# Nanobody mutations against an SbsA Ig-like domain-containing protein

The target is an SbsA Ig-like domain-containing protein from Poribacteria bacterium.

Target sequence: MVPPDHTSPEITGGTVFDGEEDVDPEVINGGGVIEITFSEEVSGNIALQTEGGDDVGWIGKVEGTKGTLELVKGKEIGNETTYVIKGRVADAAGNKTDVSITFTTKGKE

Starting nanobody, numbered sequentially along the chain: QVQLQESGGGLVQAGGSLRLSCAVSGITSSDYRDYWYRQAPGKQRELVAIIFSSGFLFYADSAKGRFTISRDNTKNTVYLQMDNLKPEDTAVYYCNARTPRGSYWGQGTQVTVSS

A model of the two together, with the target as the first chain:
């Protein structure tokens, strides 16, 4: 019997670091995309939320080894605000990983 | 520990090109970003470009269409190709690497664009 795949997907990088402070909202909004990379191909969903759990409204997609959140006009992130990238992804074997990446934007100027 | 060394600056005529290099050593994290900044005399330091570990790129408006950031992972070197240079591009150019553990700066390289 072949052992089942017990290895859950891992987050290997992205546009922001978990726990990152002083993130420049002009870079994030100007780039218009937040990316997350995973250790393997995944499916699932991600969303950009406020710290309180309200959806900011960026469009989330999970394809291949990447998750992306794309800016929607009028939904720009602001200064001195904490955001959370929330989601759940799974590999083809059904091993799951909850995505929870928190970052805080810098003050104006 | 972590060291960044810029090179490739100099004096160039308007309309010309320069390629800046930033040799990076001592970074052990696979999840890091490289930045180019510049600072002209009497002005605040401004962001020029970013290359993320994923390969995603960001350019400031002043750089779009003229400057290209790239990285050679085999040499641990980040480049800034600057084309169609203008006198207003005159500045000290700094590279910066950010990791989850910290932010590290080079000493800067002077670029002077004469009319």

All structures and binding outcomes here are computed predictions, not measurements.

## Phe56 to Asn, Pro100 to Tyr

The binder's Phe56, in CDR2, rests on target Gly31 and Glu35, while Pro100, in CDR3, lies against target Phe17. Does this variant enhance binding?

No, it greatly reduces predicted binding, and no reliable pose emerges. Asn offers less nonpolar surface and Tyr lacks proline's backbone rigidity, so either could be responsible.

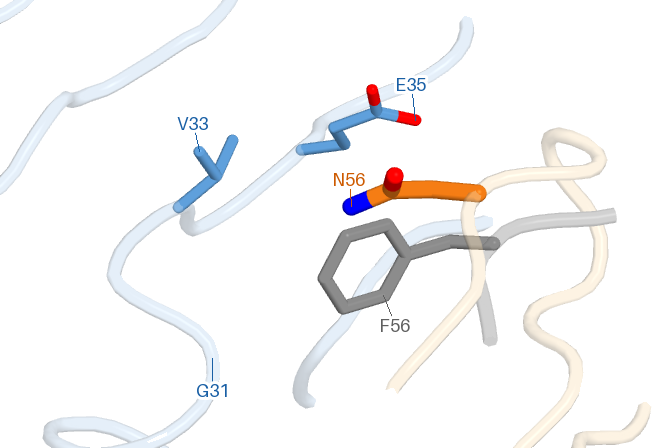
Phe56 to Asn near target Gly31, Val33 and Glu35, with the old side chain gray, the new one orange and target residues blue. Dashes in these pictures mark polar contacts in a single prediction; the text follows the consensus of the predictions, so the two can differ.

## Phe58 to Leu, Pro100 to Asn

The binder's Phe58, in CDR2, covers Val27, Gly30 and Gly31 on a target helix, and Pro100 meets target Phe17. Is this variant a stronger binder than the parent sequence?

No, it is predicted to be far weaker, and its placement is uncertain. Glycines leave the helix backbone exposed, a surface that a flat ring may cover better than branched Leu.

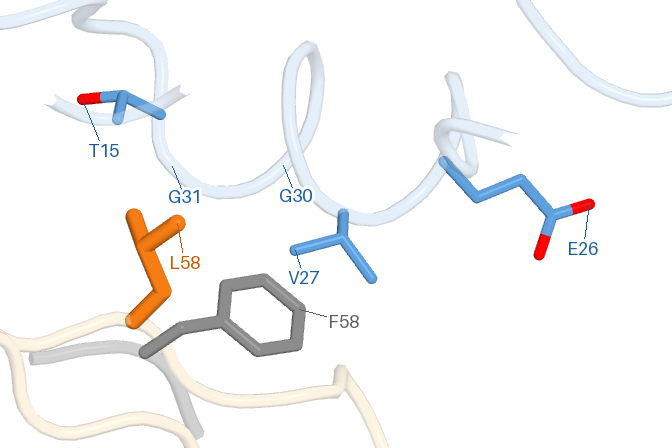
Phe58 to Leu near target Val27, Gly30 and Gly31.

## Arg33 to Tyr, Pro100 to Gly

In CDR1, the binder's Arg33 works on a target loop: it hydrogen-bonds to the Thr15 backbone, leans on Phe17 and forms a salt bridge with Glu20. Pro100 shares Phe17. Would you expect these mutations to help the binder engage?

No, they should severely hinder engagement, and the model finds no convincing pose. Tyr cannot make the salt bridge, and Gly probably loosens CDR3.

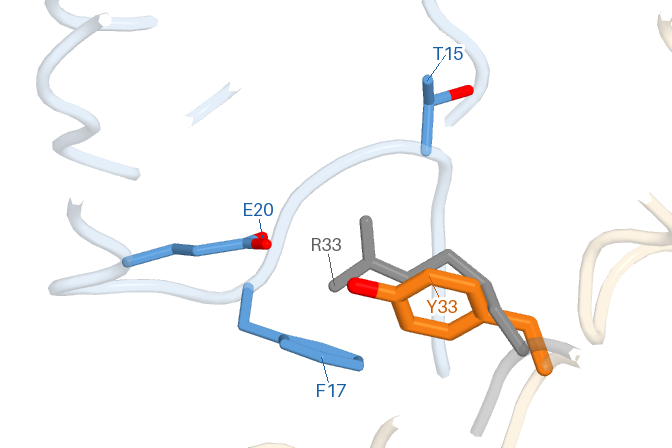
Arg33 to Tyr, laid onto the parent's pose, near target Thr15, Phe17 and Glu20.

## Ser54 to Glu, Phe56 to Lys, Pro100 to Leu

The binder's Ser54, in CDR2, hydrogen-bonds to target Glu35. Phe56 touches target Gly31 and Glu35, and Pro100 touches Phe17. Do these mutations help or hurt?

They hurt predicted binding, and the new contacts cannot be trusted. Glu54 would put a negative charge beside the target's Glu35, a plausible penalty, though the other two mutations may contribute.

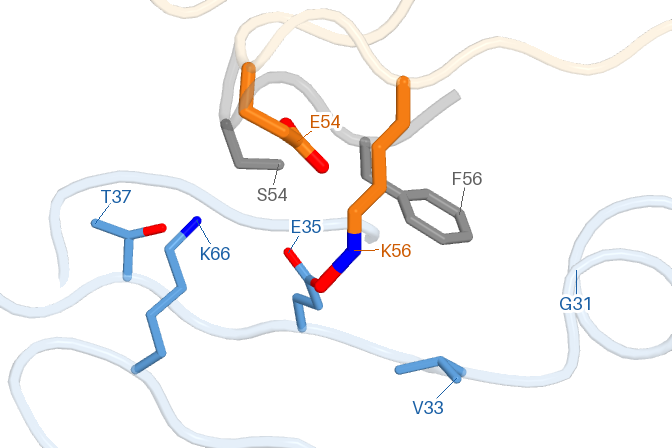
Ser54 to Glu and Phe56 to Lys near target Val33, Glu35, Thr37 and Lys66.

## Phe56 to Asn, Thr99 to Ile, Pro100 to Trp

The binder's Phe56 lies on target Gly31 and Glu35. In CDR3, Thr99 only grazes target Phe17, while Pro100 sits against it. After these mutations, does the binder bind more or less avidly?

Much less avidly, the prediction suggests, with no dependable pose. Extra bulk near Phe17 apparently cannot make up for losing proline, introducing polar Asn56, or both.

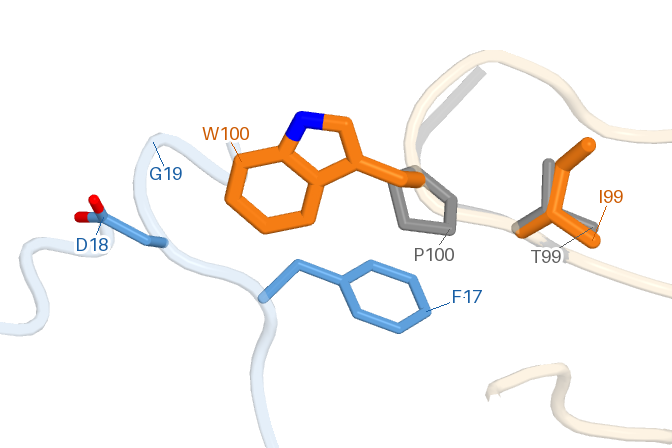
Pro100 to Trp and Thr99 to Ile, laid onto the parent's pose, near target Phe17, Asp18 and Gly19.

## Phe58 to Ile, Pro100 to Ser

The binder's Phe58 spans target Val27, Gly30 and Gly31, and Pro100 contacts target Phe17. Tighter or looser binding after these mutations?

Looser, as modelled, and the binder's position is unclear. Ile keeps the hydrophobicity without the flat face, while Ser offers Phe17 little to rest on. Either loss could matter.

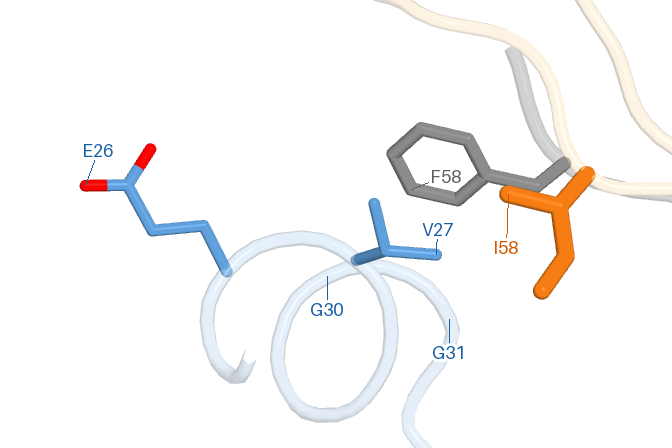
Phe58 to Ile near target Val27, Gly30 and Gly31.

## Arg33 to Leu, Phe56 to Leu, Phe58 to Ile

The binder's Arg33 holds target Thr15, Phe17 and Glu20, while Phe56 and Phe58 together cover Val27, Gly30, Gly31 and Glu35. Does this variant enhance binding?

No, computed binding falls sharply, leaving no credible pose. Pro100 is intact this time, so keeping it is not enough. Losing the charge at 33 or the ring at 58 is a likely cause.

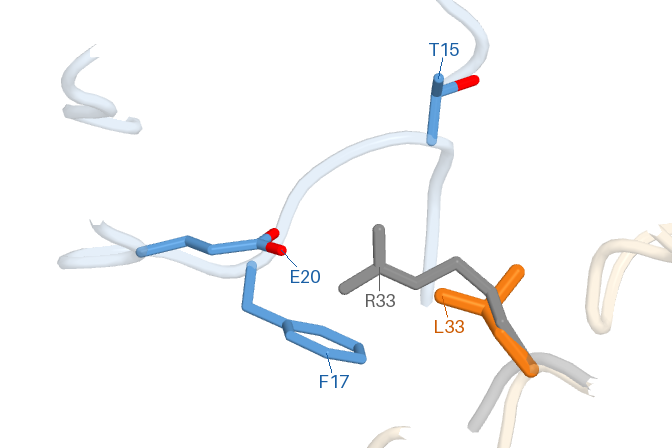
Arg33 to Leu, laid onto the parent's pose, near target Thr15, Phe17 and Glu20.

## Ser54 to Thr, Arg98 to Lys

The binder's Ser54 hydrogen-bonds to target Glu35, and Arg98, in CDR3, just brushes target Phe17. Is this variant a stronger binder than the parent sequence?

Yes, it is predicted to be far stronger, and it becomes the parent sequence. Thr54 keeps the hydrogen bond and nestles against target Gly14, Glu35 and Thr37, probably helped by its extra methyl group. Lys98 lies on Phe17 and forms a second salt bridge to Glu20. The binder's Phe56 also reaches target Thr15. Both mutations preserve the old chemistry while apparently improving the fit, and their shares cannot be separated.

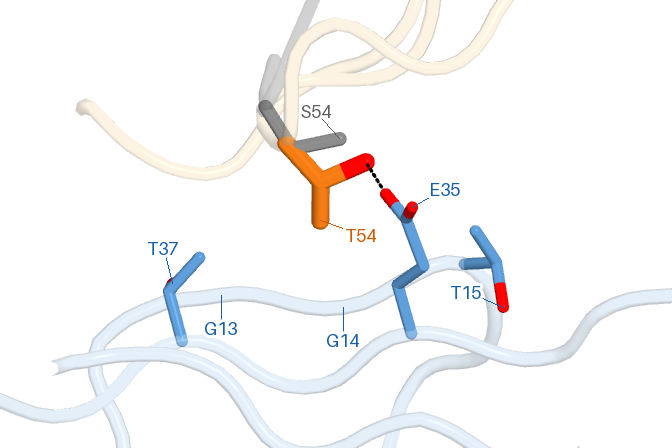
Ser54 to Thr near target Gly14, Glu35 and Thr37.

## Phe52 to Leu, Thr99 to Val

The binder's Phe52, in CDR2, presses on target Thr15, and Thr99 skims target Phe17. Would you expect these mutations to help the binder engage?

No, they should hinder engagement badly, and no pose is well supported. Val is close to Thr in shape and sits at a marginal contact, so the lost ring at 52 is the likelier cause.

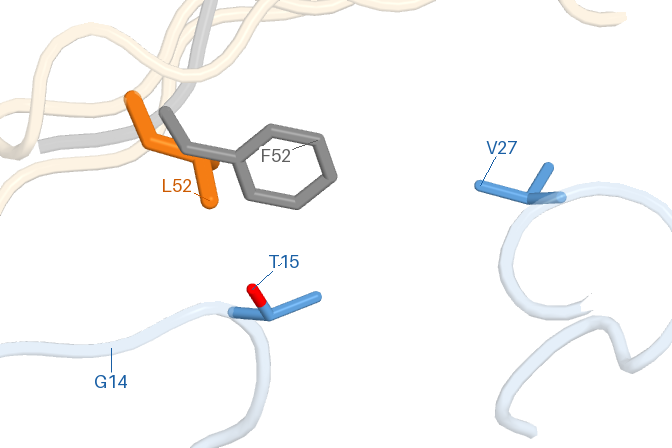
Phe52 to Leu near target Gly14, Thr15 and Val27.

## Phe58 to Leu, Pro100 to Trp

In the current parent sequence, Phe58 rests on target Val27 and Gly30, and Pro100 on target Phe17. Do these mutations help or hurt?

They hurt predicted binding greatly, and the complex cannot be modelled with confidence. The gains from Thr54 and Lys98 do not seem to compensate for giving up both the aromatic ring and the proline.

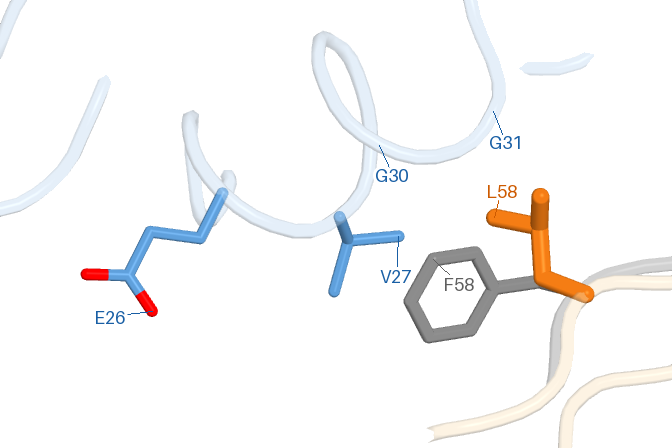
Phe58 to Leu near target Glu26, Val27, Gly30 and Gly31.

## Asp31 to Asn, Phe58 to Ala

The binder's Asp31, in CDR1, touches target Gly13 and Phe17, and Phe58 covers target Val27 and Gly30. After these mutations, does the binder bind more or less avidly?

Far less avidly, by prediction, with no settled pose. Asn is nearly the same size as Asp, whereas Ala removes the whole ring, so an uncovered helix is the more plausible explanation.

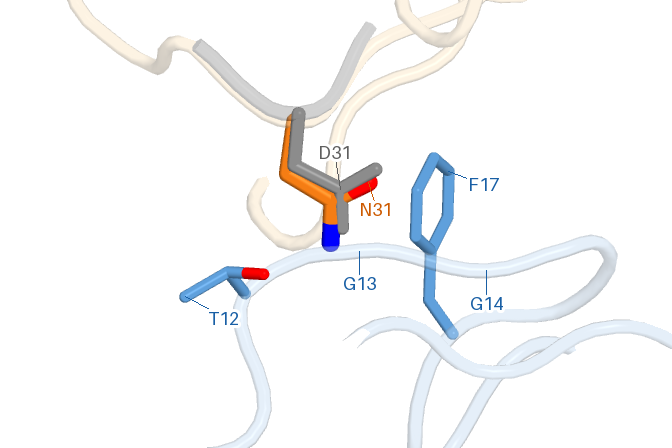
Asp31 to Asn near target Gly13, Gly14 and Phe17.

## Phe56 to Leu, Phe58 to Tyr

The binder's Phe56 now touches target Thr15, Gly31, Val33 and Glu35, and Phe58 touches Val27 and Gly30. Tighter or looser binding after these mutations?

Tighter, as modelled, and this design is the new parent sequence. Leu56 settles on target Thr15 and Val33, while Tyr58 retains both helix contacts. Position 56 evidently needs no ring, which suggests that the earlier Leu56 design suffered from its other mutations. The contacts alone do not explain the gain.

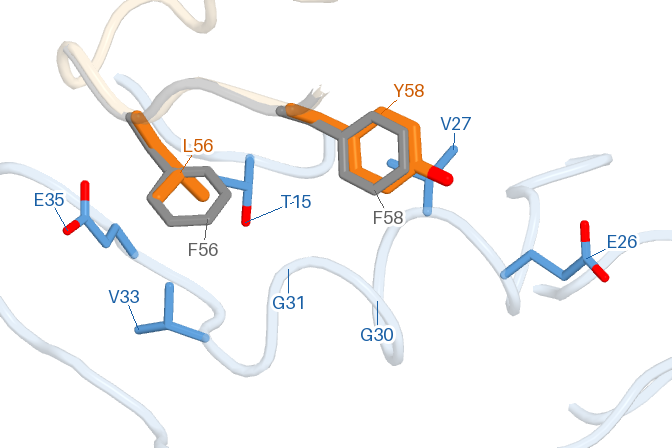
Phe56 to Leu and Phe58 to Tyr near target Thr15, Val27, Gly30 and Val33.

## Phe52 to Arg, Thr99 to Ile

The binder's Phe52 sits against target Thr15, and Thr99 has only glancing contact with target Phe17. Does this variant enhance binding?

No, it greatly reduces predicted binding, and no trustworthy pose remains. A flexible, charged Arg probably fills the ring's space poorly, although Ile99 may share the blame.

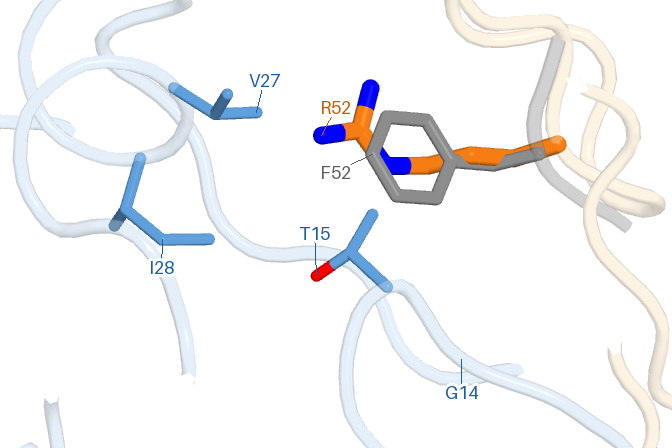
Phe52 to Arg, laid onto the parent's pose, near target Gly14, Thr15 and Val27.

## Asp31 to Asn, Tyr32 to Glu, Tyr58 to Phe

The binder's Asp31 contacts target Gly13 and Phe17, its CDR1 neighbour Tyr32 scarcely reaches Phe17, and Tyr58 lies on target Val27 and Gly30. Is this variant a stronger binder than the parent sequence?

Yes, it is predicted to be stronger, and all three mutations carry forward. Asn31 keeps the old contacts and adds a hydrogen bond to the target's Gly14 backbone, plausibly because its amide can donate one where Asp cannot. Glu32 makes no lasting contact, Phe58 covers the same helix residues, and Leu56 loses target Thr15. The new bond may explain the gain, but no design isolates it.

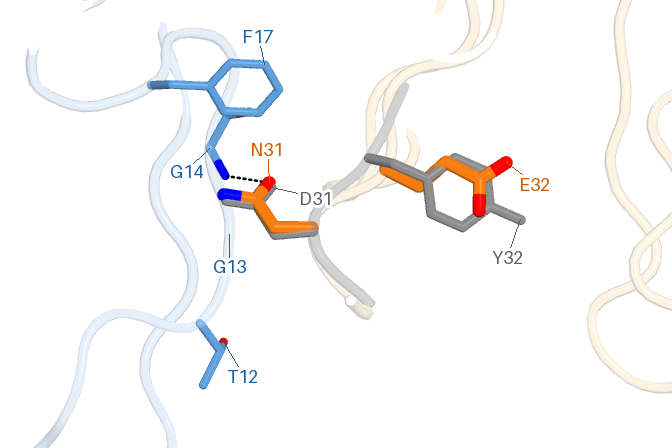
Asp31 to Asn and Tyr32 to Glu near target Gly13, Gly14 and Phe17.

## Arg33 to Leu, Leu56 to His

The binder's Arg33 still grips target Thr15, Phe17 and Glu20, while Leu56 rests on target Val33 and Glu35. Would you expect these mutations to help the binder engage?

No, they should strongly hinder engagement, and the pose becomes unreliable. Leu33 can supply neither the side-chain hydrogen bond nor the salt bridge, and polar His may suit Val33 poorly.

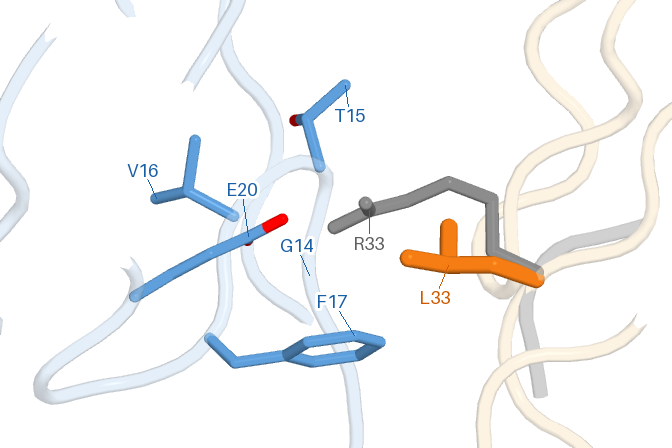
Arg33 to Leu, laid onto the parent's pose, near target Thr15, Phe17 and Glu20.

## Asn31 to Asp, Phe52 to Gly

The binder's Asn31 touches target Gly13 and Phe17 and hydrogen-bonds to the Gly14 backbone. Phe52 contacts target Thr15. Do these mutations help or hurt?

They hurt predicted binding severely. Asp31 keeps the packing but loses the hydrogen bond, and Gly52 makes no steady contact. The binder's Ser53 and Thr54 lose their hydrogen bonds to target Gly14 and Glu35, and Leu56 leaves Val33. Thr54 gains packing on target Gly13, and Lys98 on Glu20. Earlier parents tolerated Asp31, so the wider disruption suggests that Phe52 braces CDR2.

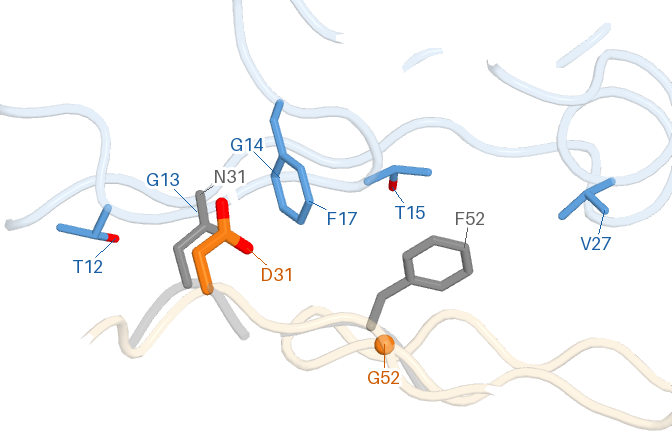
Asn31 to Asp and Phe52 to Gly near target Gly13, Gly14, Thr15 and Phe17.

## Asn31 to Trp, Thr99 to Trp

The binder's Asn31 meets target Gly13 and Phe17 and bonds to the Gly14 backbone, while Thr99 grazes Phe17. After these mutations, does the binder bind more or less avidly?

Apparently neither: predicted binding is about the same, so the parent sequence stays. Trp31 gives up the hydrogen bond but spreads over target Ile11, Thr12, Gly13, Gly14 and Phe17. Trp99 remains peripheral. The binder's Ser30 gains a hydrogen bond to the target's Thr12 backbone, and Thr54 reaches Ile36. These additions may simply offset the lost bond.

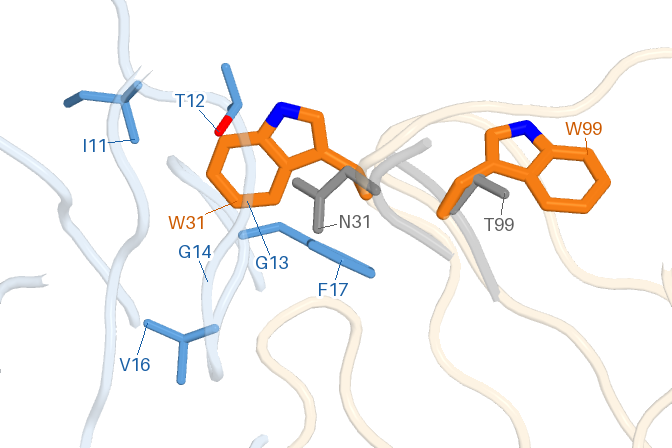
Asn31 to Trp and Thr99 to Trp near target Ile11, Thr12, Gly13, Gly14 and Phe17.

## The best design and what the target favors

The best design carries Asn31, Glu32, Thr54, Leu56 and Lys98, with position 58 back at Phe. It has a confidently modelled interface and is predicted to bind far better than the starting nanobody.

Final sequence: QVQLQESGGGLVQAGGSLRLSCAVSGITSSNERDYWYRQAPGKQRELVAIIFSTGLLFYADSAKGRFTISRDNTKNTVYLQMDNLKPEDTAVYYCNAKTPRGSYWGQGTQVTVSS

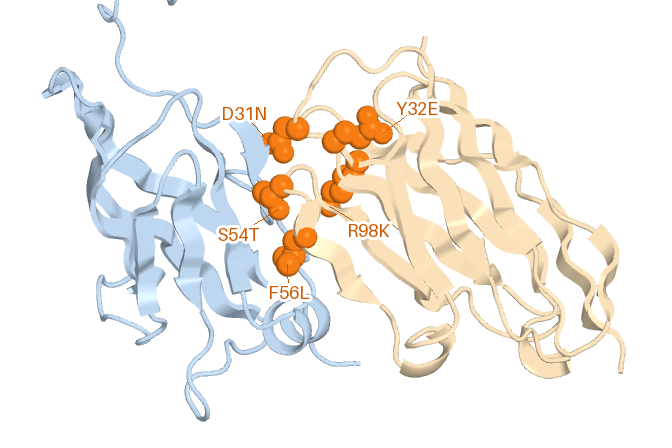
The final complex, with the target pale blue, the binder pale orange and side chains that differ from the start as orange spheres.

At the target's Thr15 to Glu20 loop, the predictions favor Arg33 and Lys98, which both rest on Phe17 and pair with Glu20, along with Pro100 against Phe17. Along the target's strands they favor neutral hydrogen-bonding side chains: Asn31 and Ser53 for the Gly14 backbone, and Thr54 for Glu35. Position 31 also appears to accept Trp.

The remaining contacts favor nonpolar surfaces: Phe52 on target Thr15, Leu56 on Val33, Ile50 on Val27, and Phe or Tyr at 58 across Val27 and Gly30. Binder positions 32 and 99 contribute little directly.

The predictions argue against replacing Arg33, Phe52 or Pro100, removing the ring at 58, placing an acid at 54, or making 56 polar. Every design changes several residues at once, so these preferences are inferred from combinations.